Mutations in a minibinder against a Micrarchaeota DUF460 protein

The target is a DUF460 domain-containing protein from a Micrarchaeota archaeon, and the sequence used may cover just one domain.

Target sequence: MYVIVGIDAGINVGYAVLDLNGALVAAGVEKEANDETIVRIVAKIGIPSLVASDVSPAPSFVSKVAARFNVRVFTPNKSMTADEKRLIGSNIIDPHIRDAYAAAVKAYRNYANRLRQVDKLGTLEDKNKLKHLIIQGQALAKILKPEHKPKLPHIERRSVKKKSTKKRK

Starting minibinder, 87 residues: NELELSPEEEARFQAAVRVVREVLGDRFEVSEEEMRRNFAEAVRSGDFGIFQVVPSGNRLFVRVSPNITAESLEELRQLLAFFAAQQ

Folding the sequences together gives this model.
């Protein structure tokens, strides 16, 4: 199962795991966990498509978890406010799980219109794989409408990430 | 497998089982034997966890560690209620 993973780093590490329909499918809190512990927990739940942070820039802990799965980190354009996180996670009392859930929901919402387009395809049996590919950056845009696809989603990366792609040849 | 818990550990474990029963009733299958096994393993290993909930169909995997407190038990209760409401 493909998932979006929200992580609230700190002494108590909160995590919230969504499926690619935005439903919460796992959550928990780990005291003083390192990135390896969170990686093991998440790997038992599903295959990450994206790891989400509620702050910008993402904490190094969150970036390390994303790197272990070879996926990108979603960050908001600016750090989410306490009121925004409370609104999204109004039924979640644990602040660490609430902040992780809010990050994951915001990441999901960034893709939600495109993911709903996959649901409209009717008889397509690998909808979750297509949703995973959409979140991974550019595959669905090439499959459906290659002339308008973005190159990458808005993802926080190291400055050296951009590699010389080519060119000639 | 060694499943013996101290009286304090047993009381914390039973408090968690009570929360699971009160919130979920018969609506979800939760293995209390698995919960006890995982709790005892956390005691032996010094596991950093507090709690985890993973739904799978009509079943919930619930893991609780000896780090759980009265405050985190209430947080677990609310998380279980959240999953139950998604049904």
């Amino acid at each position: 199962m493909y998932v979006i993973v929200g992580i609230d780093a700190g002494i108590n590490v909160g995590y919230a795991v969504l499926d690619l329909n935005g439903a919460l499918v796992a959550a928990g809190v780990e005291k003083e966990a390192n990135d390896e512990t969170i990686v093991r927990i998440v790997a038992k739940i599903g295959i990450p498509s994206l790891v989400a942070s509620d702050v910008s820039p993402a904490p190094s802990f969150v970036s390390k978890v994303a790197a272990r799965f070879n996926v990108r980190v979603f960050t908001p354009n600016k750090s989410m406010t306490a009121d925004e996180k409370r609104l999204i996670g109004s039924n979640i009392i644990d602040p660490h799980i609430r902040d992780a859930y809010a990050a994951a929901v915001k990441a999901y919402r960034n893709y939600a219109n495109r993911l709903r387009q996959v649901d409209k395809l009717g008889t397509l049996e690998d909808k979750n794989k297509l949703k995973h590919l959409i979140i991974q950056g550019q595959a669905l845009a090439k499959i459906l409408k290659p002339e308008h696809k973005p190159k990458l989603p808005h993802i926080e990366r190291r400055s050296v990430k951009k590699k010389s792609t080519k060119k000639r040849k | 497998n060694e499943l013996e818990l101290s009286p304090e550990e047993e009381a914390r474990f039973q408090a968690a089982v009570r929360v699971v029963r009160e919130v979920l009733g018969d609506r979800f299958e939760v293995s209390e034997e698995e919960m006890r096994r995982n709790f005892a393993e956390a005691v032996r290993s010094g596991d950093f966890g507090i709690f985890q909930v993973v739904p799978s169909g009509n079943r919930l995997f619930v893991r609780v560690s000896p780090n759980i407190t009265a405050e985190s038990l209430e947080e677990l209760r609310q998380l279980l209620a959240f999953f139950a409401a998604q049904q």

The site on the target includes a strand running from Val25 to Lys31, the loop residues Ala23 and Leu24 just before it, and a second loop from Asn91 to Asp94. Tyr15 and the helical residues Ile45, Ile97 and Tyr101 also line it. All structures and binding changes here are computational predictions, unconfirmed by measurement. Each variant is compared with the baseline, the best design so far. Initially that is the starting design, which cannot be placed reliably on the target.

As a result of Gln52Met, in the binder's first strand, predicted affinity is lost, and the mutation is dropped. Methionine replaces a hydrogen-bonding amide with a nonpolar chain, but neither design has a dependable bound structure to explain the loss.

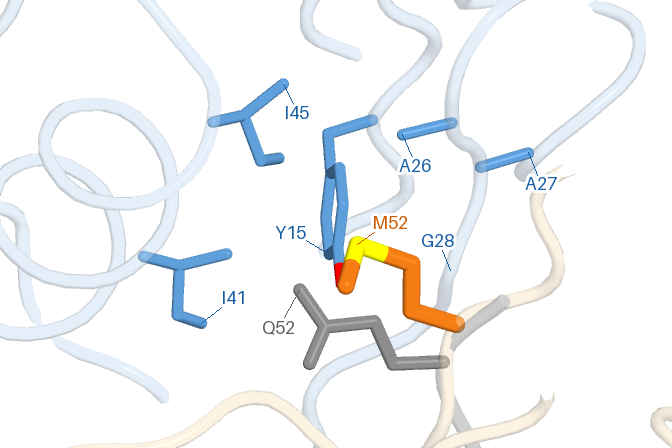
Gln52Met, with the old side chain in gray, the new one in orange, and target residues including Tyr15, Ile41 and Ile45 in blue. Throughout, dashed lines are the polar contacts of just the one model drawn; only those that persist from model to model count as bonds in the text.

In the presence of Phe48Leu, in the binder loop before that strand, modelled binding appears diminished, so Phe48 stays. Leucine is still hydrophobic but lacks the ring. The binder's placement remains uncertain, leaving the cause unknown.

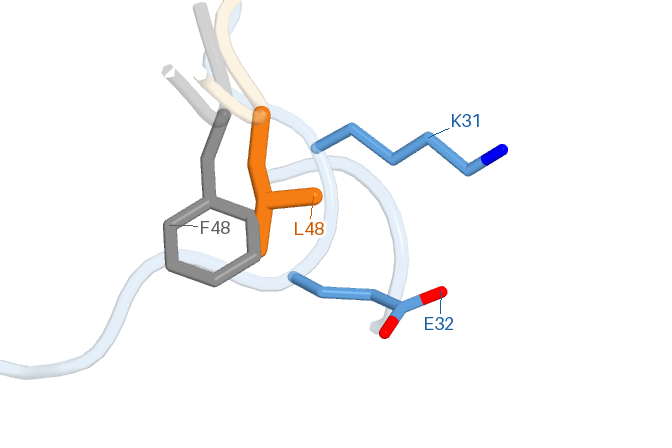
Phe48Leu beside target Lys31 and Glu32.

With Gln52Asn in the binder's first strand and Gln86Leu in its third helix, predicted affinity is about level with the baseline, and neither is kept. Contacts can be read in this variant: the shorter amide of Asn52 hydrogen-bonds to target Tyr15, while Leu86 finds no consistent partner.

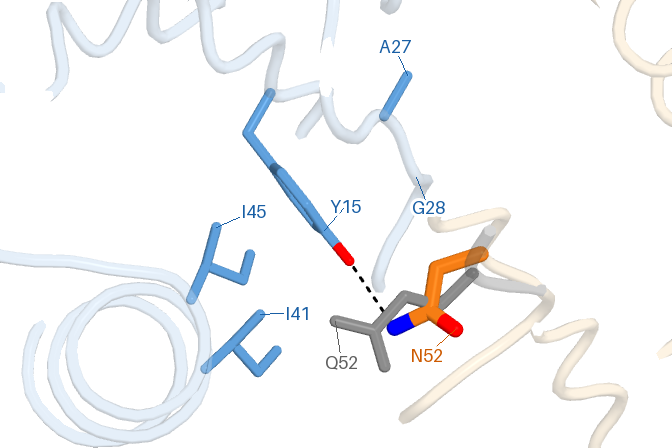
Gln52Asn near target Tyr15, Ala27 and Gly28.

Phe48Asp in the binder's loop and Phe82Leu in its third helix together lower predicted affinity, and both are dropped. Two aromatic rings go and a negative charge arrives. With no reliable complex before or after, the loss cannot be assigned to either mutation.

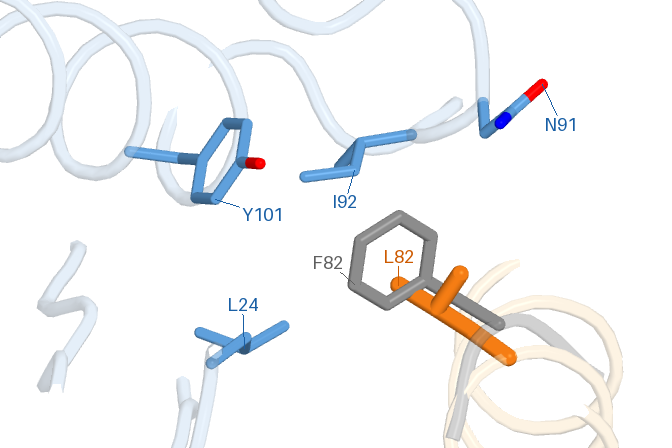
Phe82Leu among target Leu24, Asn91, Ile92 and Tyr101.

In the presence of Phe61Lys, in the binder's second strand, modelled binding appears enhanced, and this variant becomes the baseline. The binder now takes a defined position on the target, yet Lys61 makes no lasting contact with it. The benefit may be indirect, perhaps through the binder's own fold.

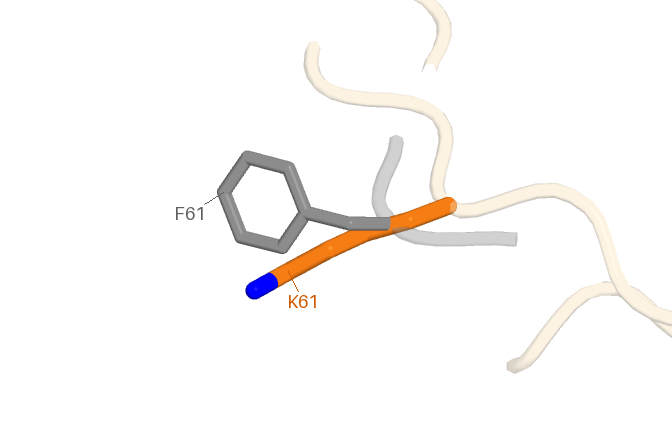
Phe61Lys, with no target residue close enough to be drawn.

With Asn67Asp in a binder loop and Phe82Asn in the third helix, predicted affinity falls far below the baseline, and the pair is discarded. Asn67 only grazes target Lys31, whereas Phe82 nestles among target Leu24, Asn91, Ile92 and Tyr101. Once both are mutated, the binder has no dependable placement. Losing the ring is the likelier cause, though this variant cannot separate the two.

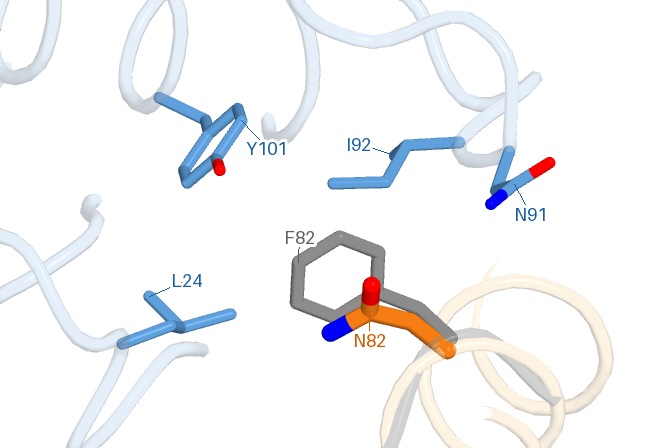
Phe82Asn, laid onto the earlier design's pose, with target Leu24, Asn91, Ile92 and Tyr101.

As a result of Phe82Gln alone, a large amount of predicted affinity is lost, so the binder keeps Phe82. The defined complex again disappears, this time through a single mutation. The mostly hydrophobic patch around target Leu24, Ile92 and Tyr101 probably needs a broad nonpolar face that an amide cannot supply.

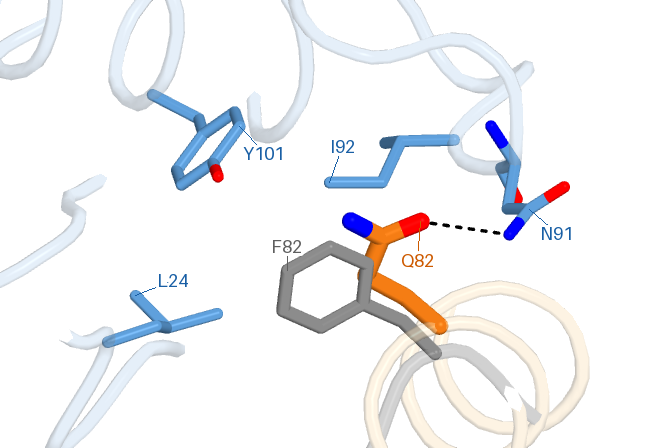
Phe82Gln among target Leu24, Asn91, Ile92 and Tyr101.

In the presence of Pro55Arg, in the binder's first strand, modelled binding appears greatly enhanced, and the mutation joins Phe61Lys in the baseline. Proline rests against target Val25, and arginine keeps that contact while adding a hydrogen bond between the two backbones. Proline has no backbone NH, so the gain plausibly comes from longer strand pairing more than from arginine's charge. Elsewhere, binder Val54 now meets target Ala26 and Ile45, and binder Phe83 meets Val25, while binder Ile50 loses touch with target Lys31.

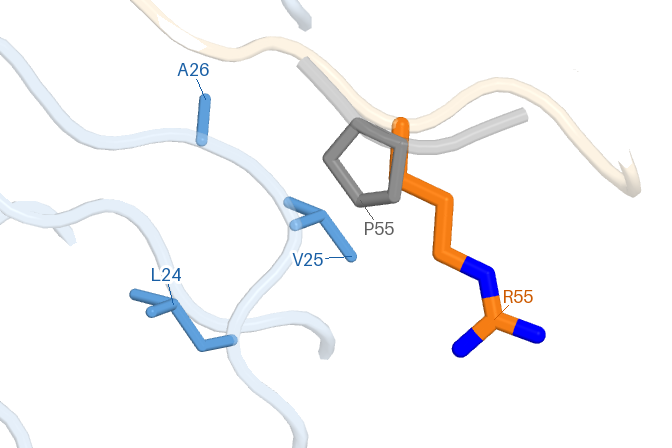
Pro55Arg alongside target Leu24, Val25 and Ala26.

With Phe51Tyr, in the same binder strand, predicted affinity is retained without a clear gain, and the baseline stands. Both residues pair with the backbone of target Val29 and lie against Ile97. Tyrosine adds packing against Val29 and a hydrogen bond to target Asp94, which may only repay the cost of taking these polar groups out of water.

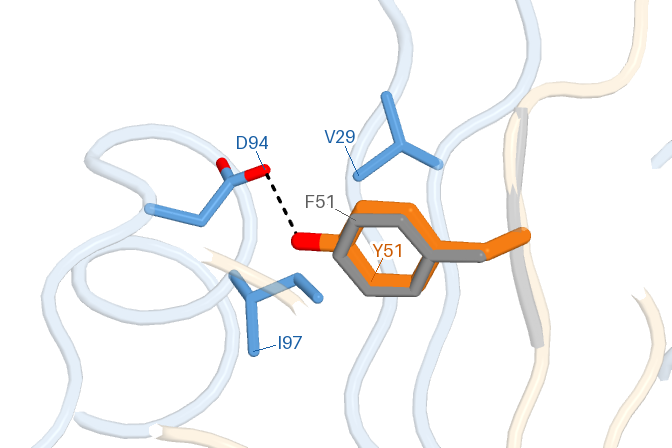
Phe51Tyr with target Val29, Asp94 and Ile97.

As a result of Glu75Ala, in the binder's third helix, predicted affinity is neither gained nor lost, and the mutation is not kept. Glu75 touches target Asp94, bringing two negative charges close together. Alanine preserves the contact without the charge, so relieving that repulsion seems insufficient by itself.

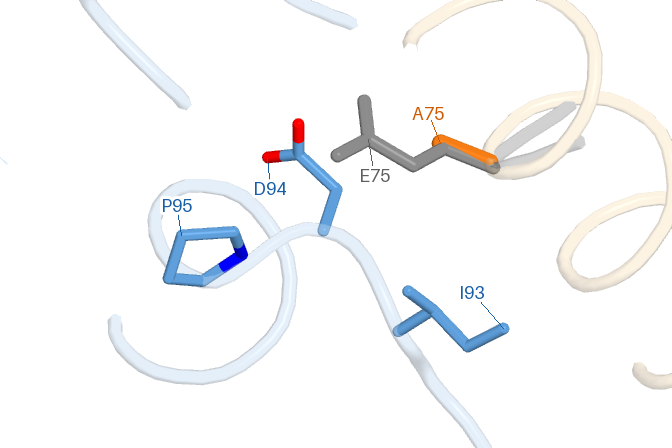
Glu75Ala beside target Ile93, Asp94 and Pro95.

In the presence of Gln78Thr, a turn further along that helix, modelled binding appears unaffected, and Gln78 stays. Both side chains lean on target Ile93, suggesting that this contact tolerates a shorter, branched residue.

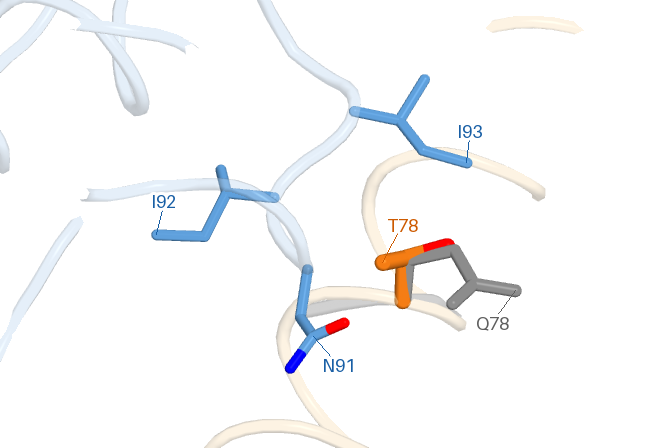
Gln78Thr near target Asn91, Ile92 and Ile93.

With Glu75Gln in the binder, predicted affinity holds near the baseline, which is unchanged. The neutral amide still touches target Asp94, while binder Val54 loses its contact with target Ile45. As with alanine, removing the charge brings no net benefit.

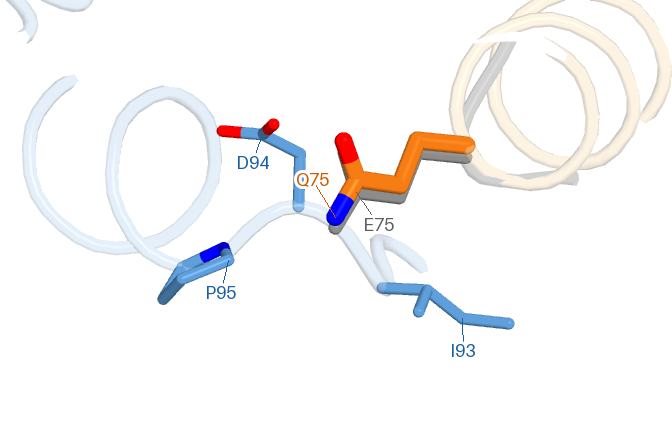
Glu75Gln beside target Ile93, Asp94 and Pro95.

As a result of Val54Tyr, in the binder's first strand, predicted affinity drops sharply, and valine is kept. Both residues contact target Ala26 and Ile45, so the partners alone do not explain the drop. The much larger ring may fit poorly there and strain the neighbouring strand pairing.

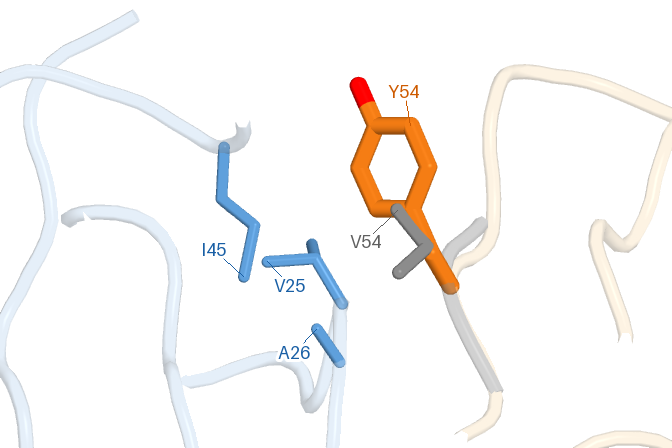
Val54Tyr with target Val25, Ala26 and Ile45.

In the presence of both Phe51Tyr and Glu75Asn, modelled binding appears enhanced, and the pair enters the baseline. Binder Tyr51 keeps the contacts of phenylalanine and again adds packing against target Val29 and a hydrogen bond to Asp94. Binder Asn75 touches that same aspartate without glutamate's charge. Binder Ile50 regains target Lys31 and binder Leu79 reaches target Ile97, although Val54 parts from target Ile45. Since Phe51Tyr alone makes little difference, a neutral neighbour may be what lets its hydrogen bond pay off. Glu75Asn is not tested alone, however, so cooperation remains an inference.

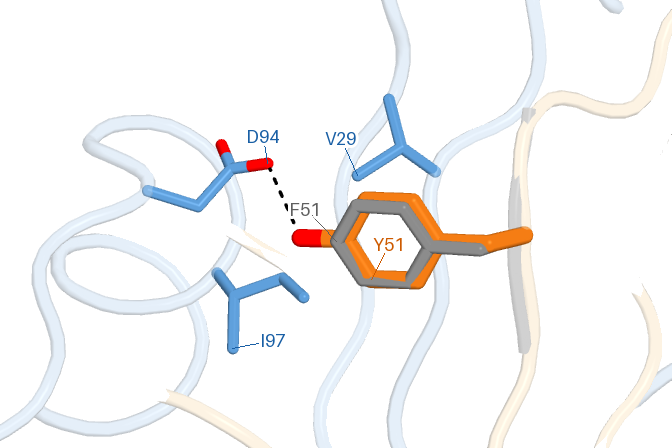
Phe51Tyr in the paired variant, with target Val29, Asp94 and Ile97.

With Gly49Asn and Ile50Val, where the binder's loop enters its first strand, predicted affinity stays about the same, and neither is adopted. Asn49 keeps glycine's backbone hydrogen bond to target Glu30 and adds one from its side chain. The shorter Val50 still pairs with and rests against target Val29 but no longer reaches Lys31, while binder Phe48 picks up target Glu32 and Ala33. These changes may offset one another.

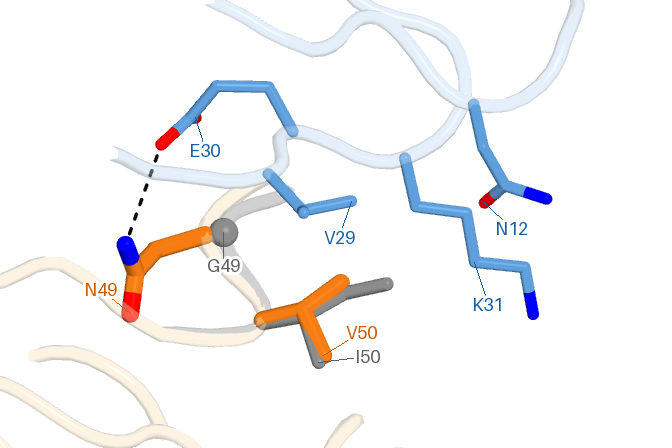
Gly49Asn and Ile50Val near target Asn12, Val29, Glu30 and Lys31.

As a result of Phe48Asn, in the binder's loop, predicted affinity is neither gained nor lost, and the baseline stands. Asparagine preserves both the backbone hydrogen bond and the packing with target Lys31. The ring seems dispensable in this background, though these contacts do not explain why leucine fares worse in the starting design.

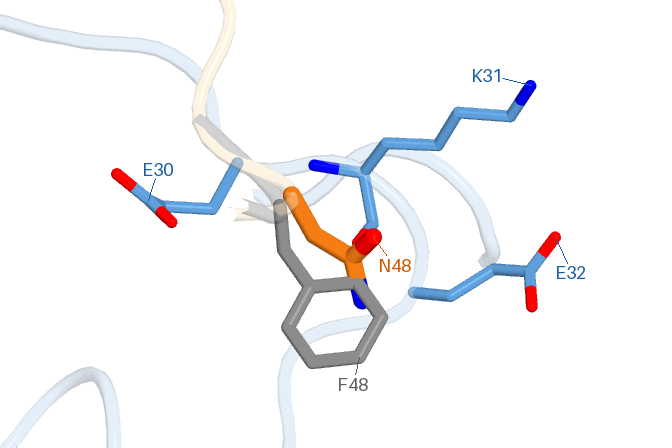
Phe48Asn beside target Glu30, Lys31 and Glu32.

The best design overall carries Phe51Tyr, Pro55Arg, Phe61Lys and Glu75Asn. It is predicted to bind far better than the starting design, and its interface is modelled with confidence.

Final sequence: NELELSPEEEARFQAAVRVVREVLGDRFEVSEEEMRRNFAEAVRSGDFGIYQVVRSGNRLKVRVSPNITAESLENLRQLLAFFAAQQ

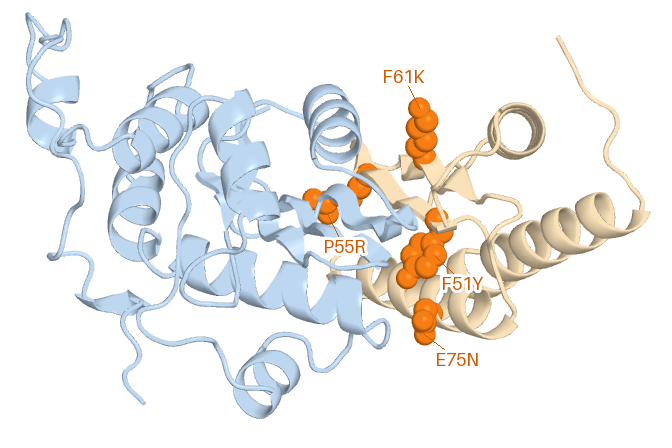
The whole final complex, with the target in pale blue, the binder in pale orange and the side chains that differ from the start as orange spheres.

The predictions favor a binder that pairs a strand with the target's, using backbone hydrogen bonds from binder positions 48, 50, 51, 53 and 55 to target Lys31, Val29, Ala27 and Val25. Position 55 appears to want an available backbone NH, though arginine is the only replacement tried, and position 54 suits compact, nonpolar valine. An amide at binder position 52 hydrogen-bonds to target Tyr15. Around target Asp94, the favored combination is binder Tyr51 with neutral Asn75.

The binder's third helix supplies a hydrophobic face, with aromatic Phe82 against target Leu24, Ile92 and Tyr101, supported by binder Leu79 and Phe83. Away from the interface, lysine is favored over phenylalanine at 61. There is some latitude at binder positions 49, 50 and 78, while results at 48 are mixed. The predictions argue most strongly against a polar amide at 82, a bulky ring at 54 and proline at 55.